# Residue by residue on a LexA family protein: a 64-residue minibinder

## The starting design and how it sits

The target is a LexA family protein from Microbulbifer, possibly just one domain of it.

Target sequence: MSASVRLFRRRADPGIAPDSIHRWIIQRPHSTYLVRAEGRSMQGLGIHHGSLLVVDRGADLRDKDIVIAGCSDGFLVKQYREAPQRLVSAHPEYPDIVLSRAPEFDLDGVVIASLTKYRSPT

Starting binder: QNRIIPISFEDFKQIFEKYDKRFEELSKTGSSEEIRELLQELIQELIEEFDEAAKNQPLNFPKA

In silico complex, binder last:
Amino acid sequence: MSASVRLFRRRADPGIAPDSIHRWIIQRPHSTYLVRAEGRSMQGLGIHHGSLLVVDRGADLRDKDIVIAGCSDGFLVKQYREAPQRLVSAHPEYPDIVLSRAPEFDLDGVVIASLTKYRSPT
Amino acid sequence: QNRIIPISFEDFKQIFEKYDKRFEELSKTGSSEEIRELLQELIQELIEEFDEAAKNQPLNFPKA
């Protein structure tokens, strides 16, 4: 296997094949952008270094969503959690960012898919 | 607040559409191997286009 598509927002109507690739992946094209992930802290959630992420700014935010978070130092890929509202990584060494105590962070969309090209293992 | 400067789906739409006819045919009669080959070609082309577009823009590589 040399490539894969991973969907984080599951279809509600299984068994119907889409008639185009972008309709299979993307729900709101006008609010959707692409970005490459850098780093490995989210591998446990299917996001790999160099993955191309499909991000929808129009998606409703839900607990356990993967999100793009921005601050003055750049952008992060994190999992959003509720109670309290916070940003977490899939790696236990990274501290949670509790949003009520970190107003410098803002959310820039929900990651709805990850597109990954695999290399041969060596 | 800062927002990522997006490379929007519209800038990639033509790349996706390039594969639509093959995808439609393969979804009817194709093997899983043929679909995987299509996806490999699509993803490689999207990555190349993203990397080319990113040379002239602020960093679009959020840290994971």
């Amino acid at each position: 296997m040399s490539a894969s598509v991973r969907l984080f927002r599951r279809r509600a109507d299984p068994g119907i094949a889409p008639d185009s690739i972008h309709r299979w992946i993307i729900q709101r094209p006008h609010s959707t952008y692409l970005v490459r992930a850098e780093g490995r802290s989210m591998q446990g959630l299917g996001i790999h270094h160099g993955s191309l992420l499909v991000v929808d700014r129009g998606a409703d935010l839900r607990d356990k969503d993967i999100v793009i978070a921005g601050c003055s130092d750049g952008f992060l890929v994190k999992q959003y959690r509720e109670a309290p509202q916070r940003l977490v990584s899939a790696h236990p060494e990274y501290p949670d960012i509790v949003l009520s105590r970190a107003p410098e962070f803002d959310l820039d969309g929900v990651v709805i898919a990850s597109l990954t090209k695999y290399r041969s293992p060596t | 607040q800062n927002r990522i400067i997006p490379i929007s789906f519209e800038d990639f739409k033509q790349i996706f559409e390039k594969y639509d006819k093959r995808f439609e045919e393969l979804s009817k009669t194709g093997s899983s191997e043929e679909i995987r080959e299509l996806l490999q070609e699509l993803i490689q082309e999207l990555i190349e286009e993203f990397d080319e577009a990113a040379k002239n823009q602020p960093l679009n590589f959020p840290k994971a």

Everything here, structures and outcomes alike, was computed rather than measured: binding was judged from modelled complexes, so whether any of these designs really binds is unknown.

The binder had two helices flanked by loops. Its first loop ran along target strand residues such as Y33, L34 and V35, with I7 sharing a backbone H-bond with L34. Helix 1 set F9, F16 and F23 against H22, I26, P18 and I21. Helix 2 placed L39 on V5 and W24, I43 on A3 and L115, and F50 on V35, R36 and L52, while D51 formed a salt bridge with R36. The C-terminal tail tucked P62 among V35, I68, F75 and V77, and A64 made backbone H-bonds with E38, R40 and S41.

## Helix 2 and the two loops

The first candidate carried Q1Y+L39Q+Q40S+F50I. Per the model, this set probably lowered affinity for the target by a wide margin, and the parent sequence stayed as it was. Before the change, L39 lay on V5 and W24, Q40 on S2 and A3, and F50 on V35, R36 and L52. Afterwards the binder could not be placed reliably, so no new contacts can be read. One likely contributor is L39Q, which put a polar side chain in a greasy spot, but the four changes were not separated.

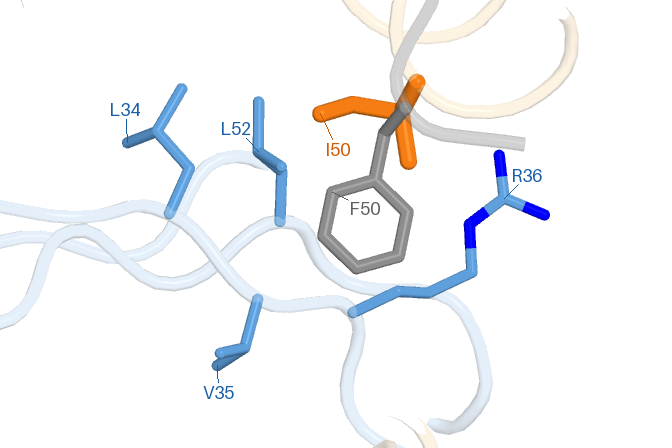
F50I, with the old side chain in gray, the new one in orange and target residues L34, V35, R36 and L52 in blue. Dashes in these pictures mark polar contacts in a single prediction; some don't hold up in repeat predictions, and the text doesn't count them.

Next, the binder was changed by I7A+F61L. What followed for binding was a large predicted impairment, so neither change was kept. I7 had paired with L34 through its backbone, and F61 had rested on R36; the variant had no dependable placement. Alanine also has a backbone to offer, so the known contacts don't readily explain the size of the drop.

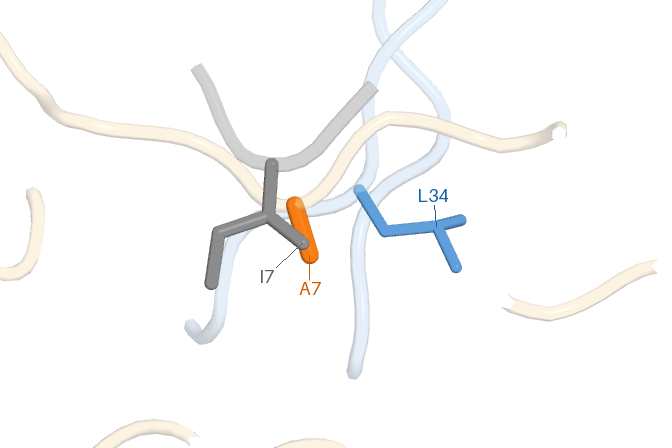
I7A beside target residue L34.

The next candidate was R3L+D20Y+N60D+A64K. Seemingly, its predicted affinity was far lower than the parent's, and the parent stood. R3 had a salt bridge with the target's D108, D20 touched S20, N60 only grazed V35 and R36, and A64 sat against M42 and V77. The model lost its grip on the binding position. A plausible factor is the long, charged lysine replacing a small alanine beside greasy M42 and V77.

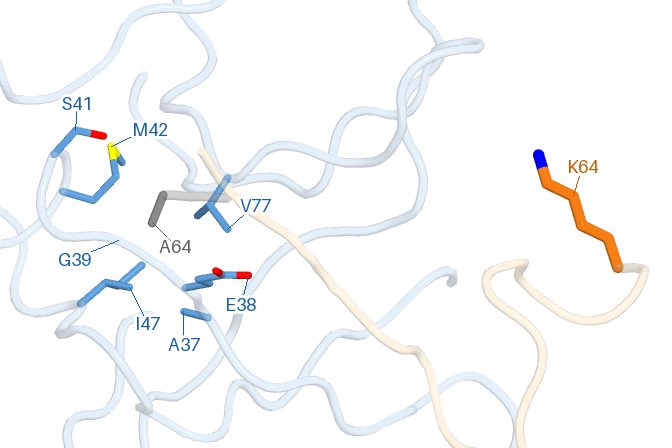
A64K laid onto the earlier design's pose, near target residues A37, E38, G39, S41, M42, I47 and V77.

## Helix 2 over the strands

Then came P6M+L42F+I47H. Per the model, this trio probably boosted affinity for the target, and all three changes went into the parent sequence. M6 kept Y33 and added V35, while F42 stayed on I21 as L42 had. H47 changed most: I47 had only K117, whereas H47 also reached S51 and L52, H-bonded to R36 and H-bonded to the backbone of L115. The R3 salt bridge with D108 was lost along the way. Histidine can both pack and H-bond, which isoleucine's side chain cannot, and that may have helped, though credit can't be split three ways.

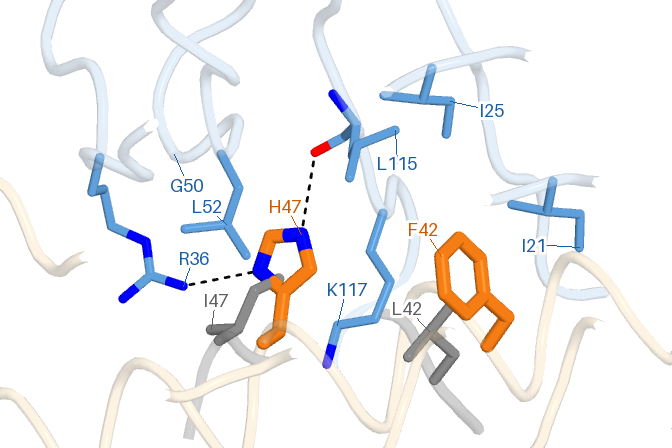
I47H and L42F, with target residues I21, I25, R36, G50, L52, L115 and K117.

From that parent, the binder was changed by I43K+F50D. What followed for binding was a severe predicted impairment, and both changes were dropped. I43 had been on V5 and L115, and F50 on L34, V35, R36 and L52. No trustworthy placement remained. Both changes put a charge into a largely greasy setting, which is the likeliest reason.

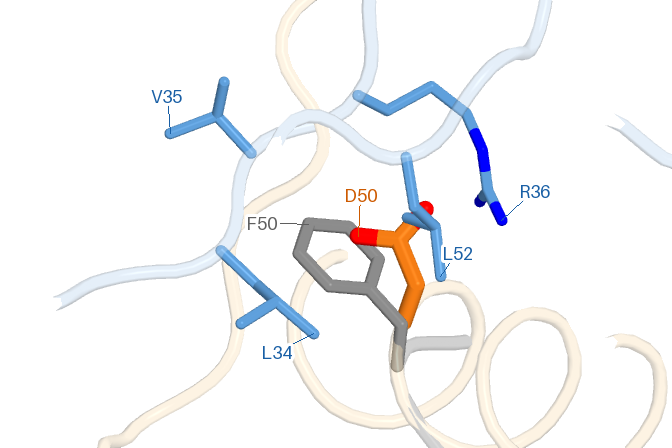
F50D laid onto the earlier design's pose, with target residues L34, V35, R36 and L52.

## Helix 1's first turn, with F50 and the loops

Next up was F9E+F50Y+F61L+A64Q. Seemingly, this candidate's predicted affinity was about the same as the parent's, so the parent was retained. E9 gave up F9's contacts with H22, I26, P29 and T32. Y50 held all of F50's neighbors and added an H-bond to the backbone of R36. F61 and A64 had no lasting target contact in this parent, and their replacements made only glancing ones. The whole pose also shifted, with I7 now on I26. Perhaps tyrosine's added polar contact offset some of the loss at E9, but the shift blurs that reading.

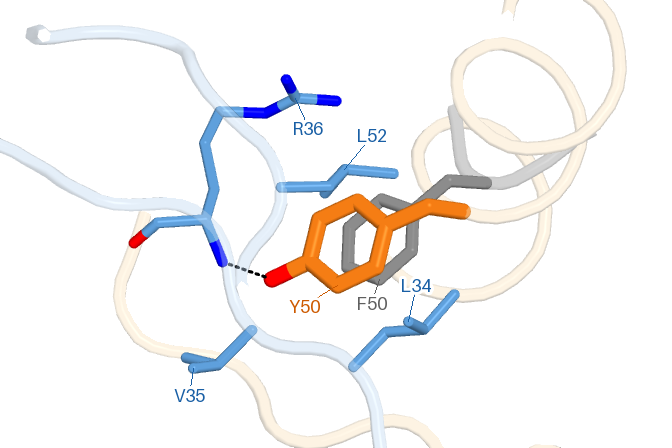
F50Y, with target residues L34, V35, R36 and L52.

The following candidate had I4L+I7Q+F16I+F50K. Per the model, the set probably lowered affinity for the target drastically, and nothing was carried forward. I4 had sat on V35 and F75, I7 had paired with the backbone of L34, and F16 had covered I21, H22 and I26. The binding position became unreliable. F50K would bring a positive charge toward R36, also positive, so repulsion is a reasonable suspect among the four.

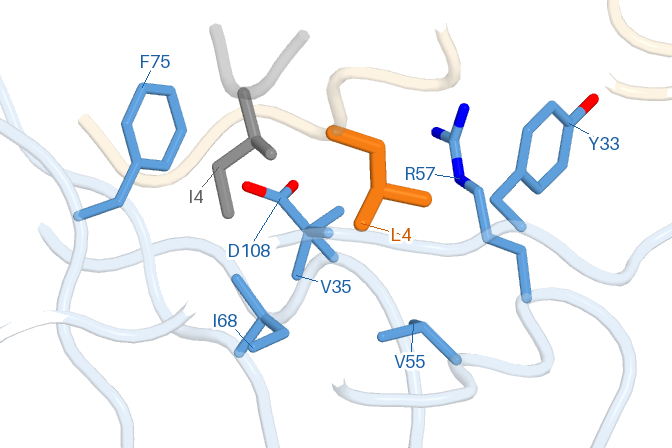
I4L laid onto the earlier design's pose, with target residues Y33, V35, V55, R57, I68, F75 and D108.

Then the binder was changed by Q1S+F9Y+F23L+I43V. What followed for binding was a predicted enhancement, and all four changes joined the parent sequence. Y9 kept every contact of F9 and added an H-bond to H22. L23 held P18 and D19 but let go of I21, V43 swapped V5 for A3 while keeping L115, and position 1 touched nothing steadily before or after. Tyrosine's ring plus a polar group suits a site with both greasy residues and a histidine, although the set was never split up.

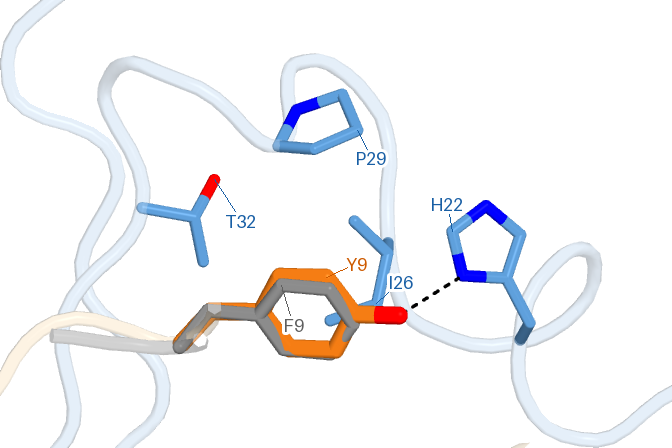
F9Y, with target residues H22, I26, P29 and T32.

## Helix 1's polar contacts

Y9F+D20S+Q44N came next. Seemingly, the predicted affinity of this candidate was much lower than the parent's, which stayed in place. F9 lost H22 but kept I26, P29 and T32. D20 had H-bonded to S20 and to the backbone of I21 and H22; S20 of the binder merely grazed H22. Q44 had touched M1, and N44 moved to K117. The shorter, uncharged serine probably couldn't replace aspartate's contacts, though Y9F may have contributed too.

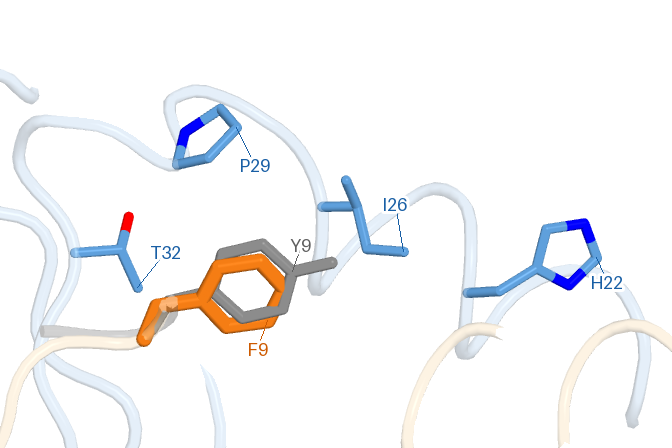
Y9F, with target residues H22, I26, P29 and T32.

## The C-terminal tail and the helix 2 face

The next candidate combined L46H+P62N+K63L+A64P. Per the model, it probably lowered affinity for the target very substantially, and the parent was unchanged. L46 had rested on L34 and L52, P62 on V35, I68, F75 and V77, and K63 and A64 had made backbone H-bonds to the target. None of this could be traced in a credible new pose. P62N set a polar side chain among greasy neighbors, one probable cost among several.

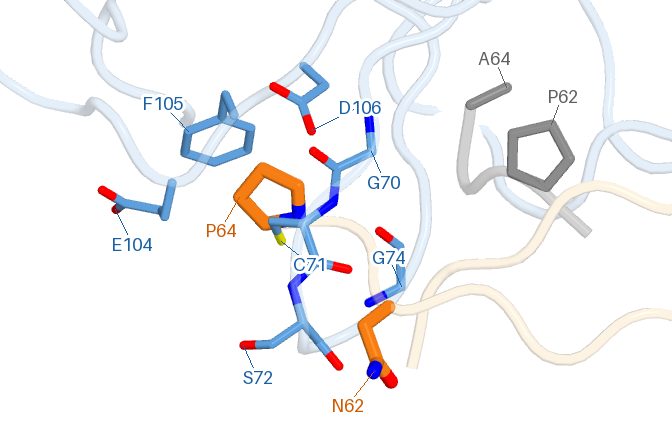
A64P and P62N laid onto the earlier design's pose, with target residues G70, C71, S72, G74, E104, F105 and D106.

After that, the binder was changed by F16L+L39K+F42Y+Q44Y. What followed for binding was a heavy predicted impairment, so the parent held. Y44 actually gained contacts, with S2, A3 and K117 joining M1, plus H-bonds to the backbone of S2 and R119. Y42 stayed on I21. But L16 traded I21 and I26 for H22, and K39 fell away from P18, I21 and W24 to brush D19. Lysine's charge fits poorly where leucine had greasy company, which may outweigh what Y44 gained.

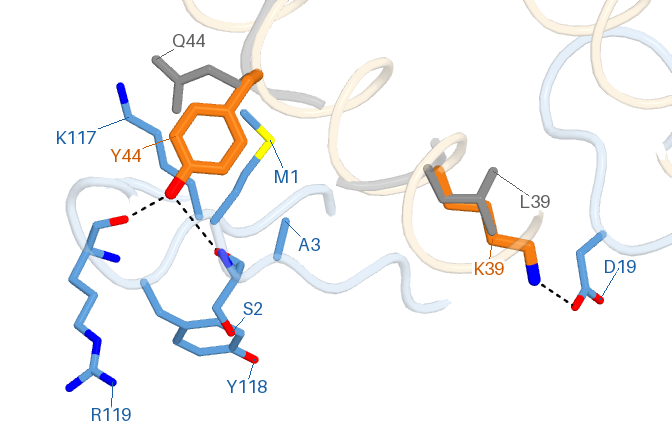
Q44Y and L39K, with target residues M1, S2, A3, D19, K117, Y118 and R119.

## The first loop and the start of helix 1

I7V+E10L+F12Y was the next set. Seemingly, its predicted affinity was far below the parent's, and none of it was adopted. Yet V7 kept the backbone pairing with L34, Y12 stayed on L34, and L10 skimmed P29 and H30 where E10 had skimmed P29 alone. These contacts don't explain the drop.

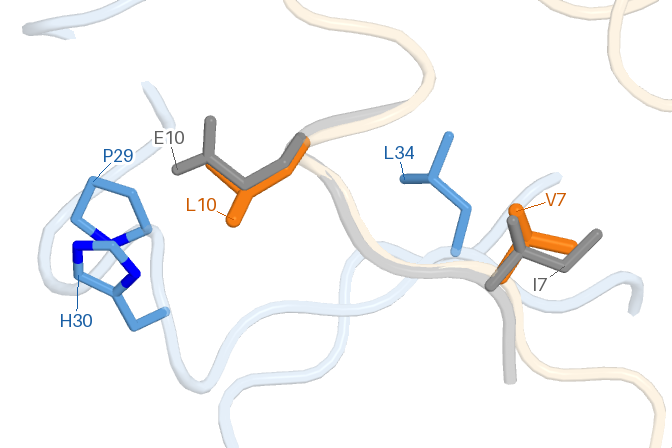
I7V and E10L, with target residues P29, H30 and L34.

The candidate after it had R3Y+L23I+F50W. Per the model, these changes probably did not alter affinity for the target, and the parent was kept. W50 held L34, V35, R36 and L52 and added an H-bond to the backbone of L34. I23 regained I21. On the other side, L46 lost L34, and both P62 and K63 lost F75. A large aromatic ring still suited position 50, and the gains and losses may have roughly cancelled.

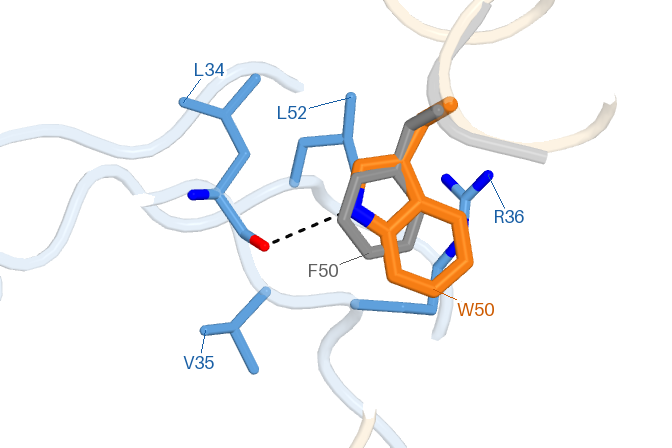
F50W, with target residues L34, V35, R36 and L52.

## The tail end and D51

Next, the binder was changed by E10Q+A64N. What followed for binding was a predicted impairment, and the parent remained. Q10 still only skimmed the target. N64, however, lost A64's backbone H-bonds with E38, R40 and S41 and its contacts with M42 and V77, and the pose shifted. Asparagine is bulkier and more polar than alanine, so it may have fitted poorly near M42 and V77.

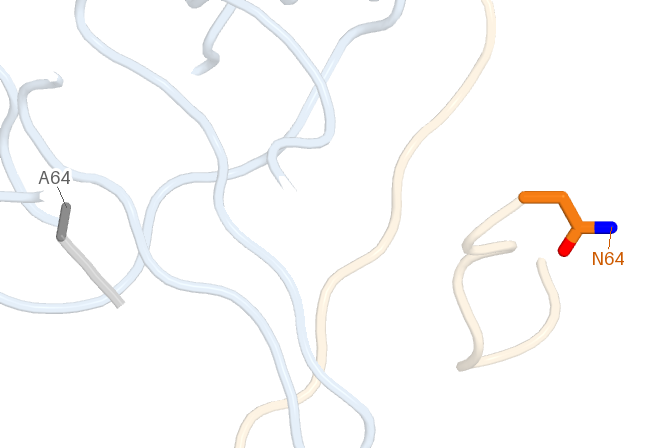
A64N, with the old binder laid onto the new pose and no target residue close enough to be drawn.

I4V+L46A followed. Seemingly, this candidate's predicted affinity matched the parent's, so the parent was not replaced. V4 kept F75 but lost V35, and A46 only brushed L52 and L115. F61 and P62 also lost contacts, while N2 gained an H-bond to the backbone of D73 and F42 reached L115. Both new side chains were smaller but still greasy, which may be why the trimming was tolerated.

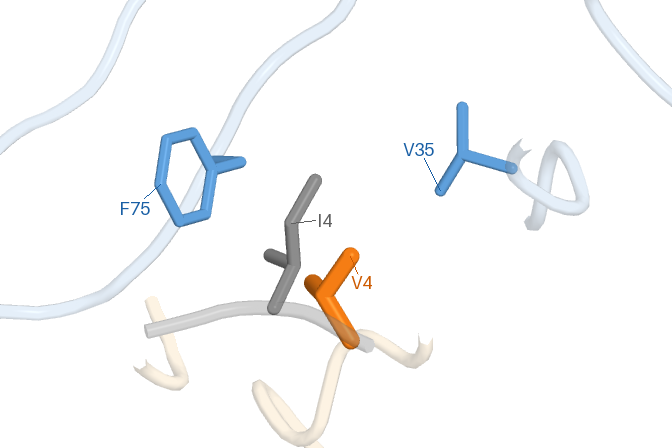
I4V, with the old binder laid onto the new pose and target residues V35 and F75.

Then came E10G+D51G. Per the model, the pair probably lowered affinity for the target, and it was not kept. G51 could not form D51's salt bridge with R36, H47 lost its H-bond to R36, and A64 lost contacts with R40 and V77. The missing negative charge opposite R36 is the simplest explanation, though E10G was changed alongside it.

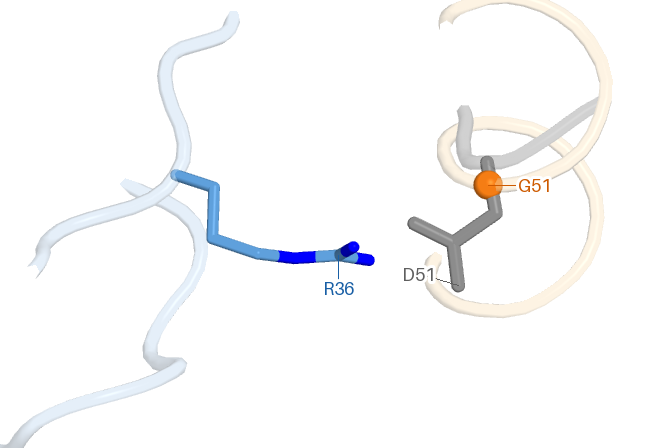
D51G, with target residue R36.

## Around the edges, then back to F50

The binder was next changed by I5N+Q40E. What followed for binding was a predicted enhancement, and both changes entered the parent sequence. N5 just grazed V35, much as I5 had grazed L34 and V35, and E40 stayed on S2 and A3. Elsewhere, R3 regained its salt bridge with D108, despite sitting near the like-charged R57, and I4 gained a backbone H-bond to R57. The swapped residues' own contacts hardly changed, so they don't account for the gain.

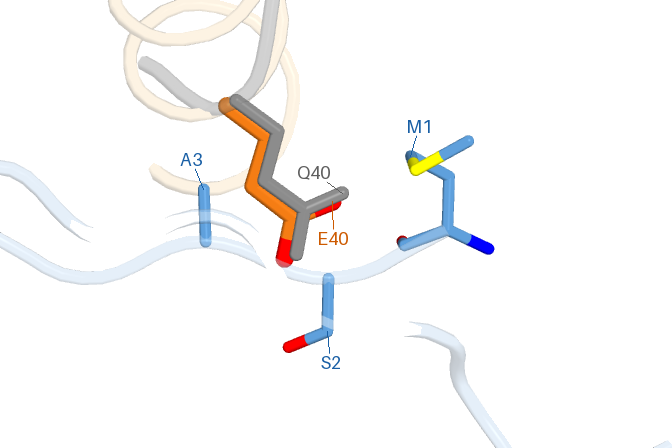
Q40E, with target residues M1, S2 and A3.

The last candidate was S8L+Y19I+V43L+F50W. Seemingly, its predicted affinity was much lower than the parent's, which therefore stood. W50 again kept its neighbors and gained an H-bond to the backbone of L34. L8 only grazed T32 and Y33, where S8 had rested on Y33. I19 settled on I21, and L43 took up V5, L7 and L115. I4 lost its backbone H-bonds to R57 and D108. The bulkier leucine at position 8 may have disturbed the first loop, but this wasn't isolated.

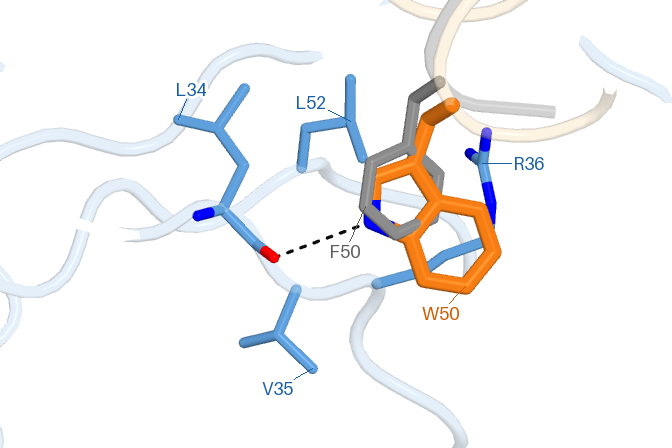
F50W, with target residues L34, V35, R36 and L52.

## The best design

The overall best was therefore the parent with Q1S, I5N, P6M, F9Y, F23L, Q40E, L42F, I43V and I47H, predicted to be far better than the start.

Final binder: SNRINMISYEDFKQIFEKYDKRLEELSKTGSSEEIRELLEEFVQELHEEFDEAAKNQPLNFPKA

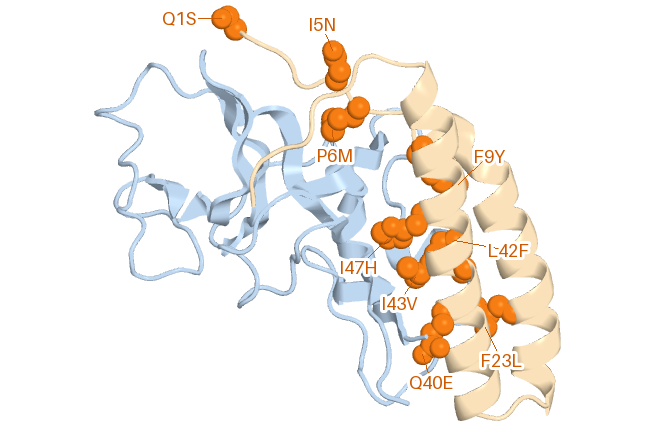
The whole final complex, with the target in pale blue, the binder in pale orange and the side chains that differ from the start as orange spheres.

## What this target wants from a binder

Most changes were made in groups, so these are leanings of the predictions, not rules.

Position 50 favors a large aromatic side chain over L34, V35, R36 and L52. Tyrosine and tryptophan kept those contacts, whereas isoleucine, aspartate and lysine appeared only in sets that fell sharply. Nearby, the predictions favor keeping D51 opposite R36 and histidine at 47.

On the rest of helix 2, keep position 39 greasy, since glutamine and lysine both came in sets that fared badly. Valine looks suitable at 43, where lysine and leucine came in losing sets. Position 46 seems to tolerate alanine, but histidine there was part of a large drop.

On helix 1, tyrosine at 9 suits H22, I26, P29 and T32, though glutamate once appeared in a neutral set with a shifted pose. Keep D20 for its H-bonds and F16 for its greasy contacts. E10 is a puzzle: it hardly meets the target, yet every set that changed it did worse.

In the loops, keep I7, whose backbone pairs with L34, and a greasy residue at 4. Keep P62 in its greasy pocket and a small alanine at 64. Lysine, proline and asparagine at 64 all came in losing sets, while glutamine was neutral only in a different pose. Above all, avoid placing charged side chains in the greasy patches.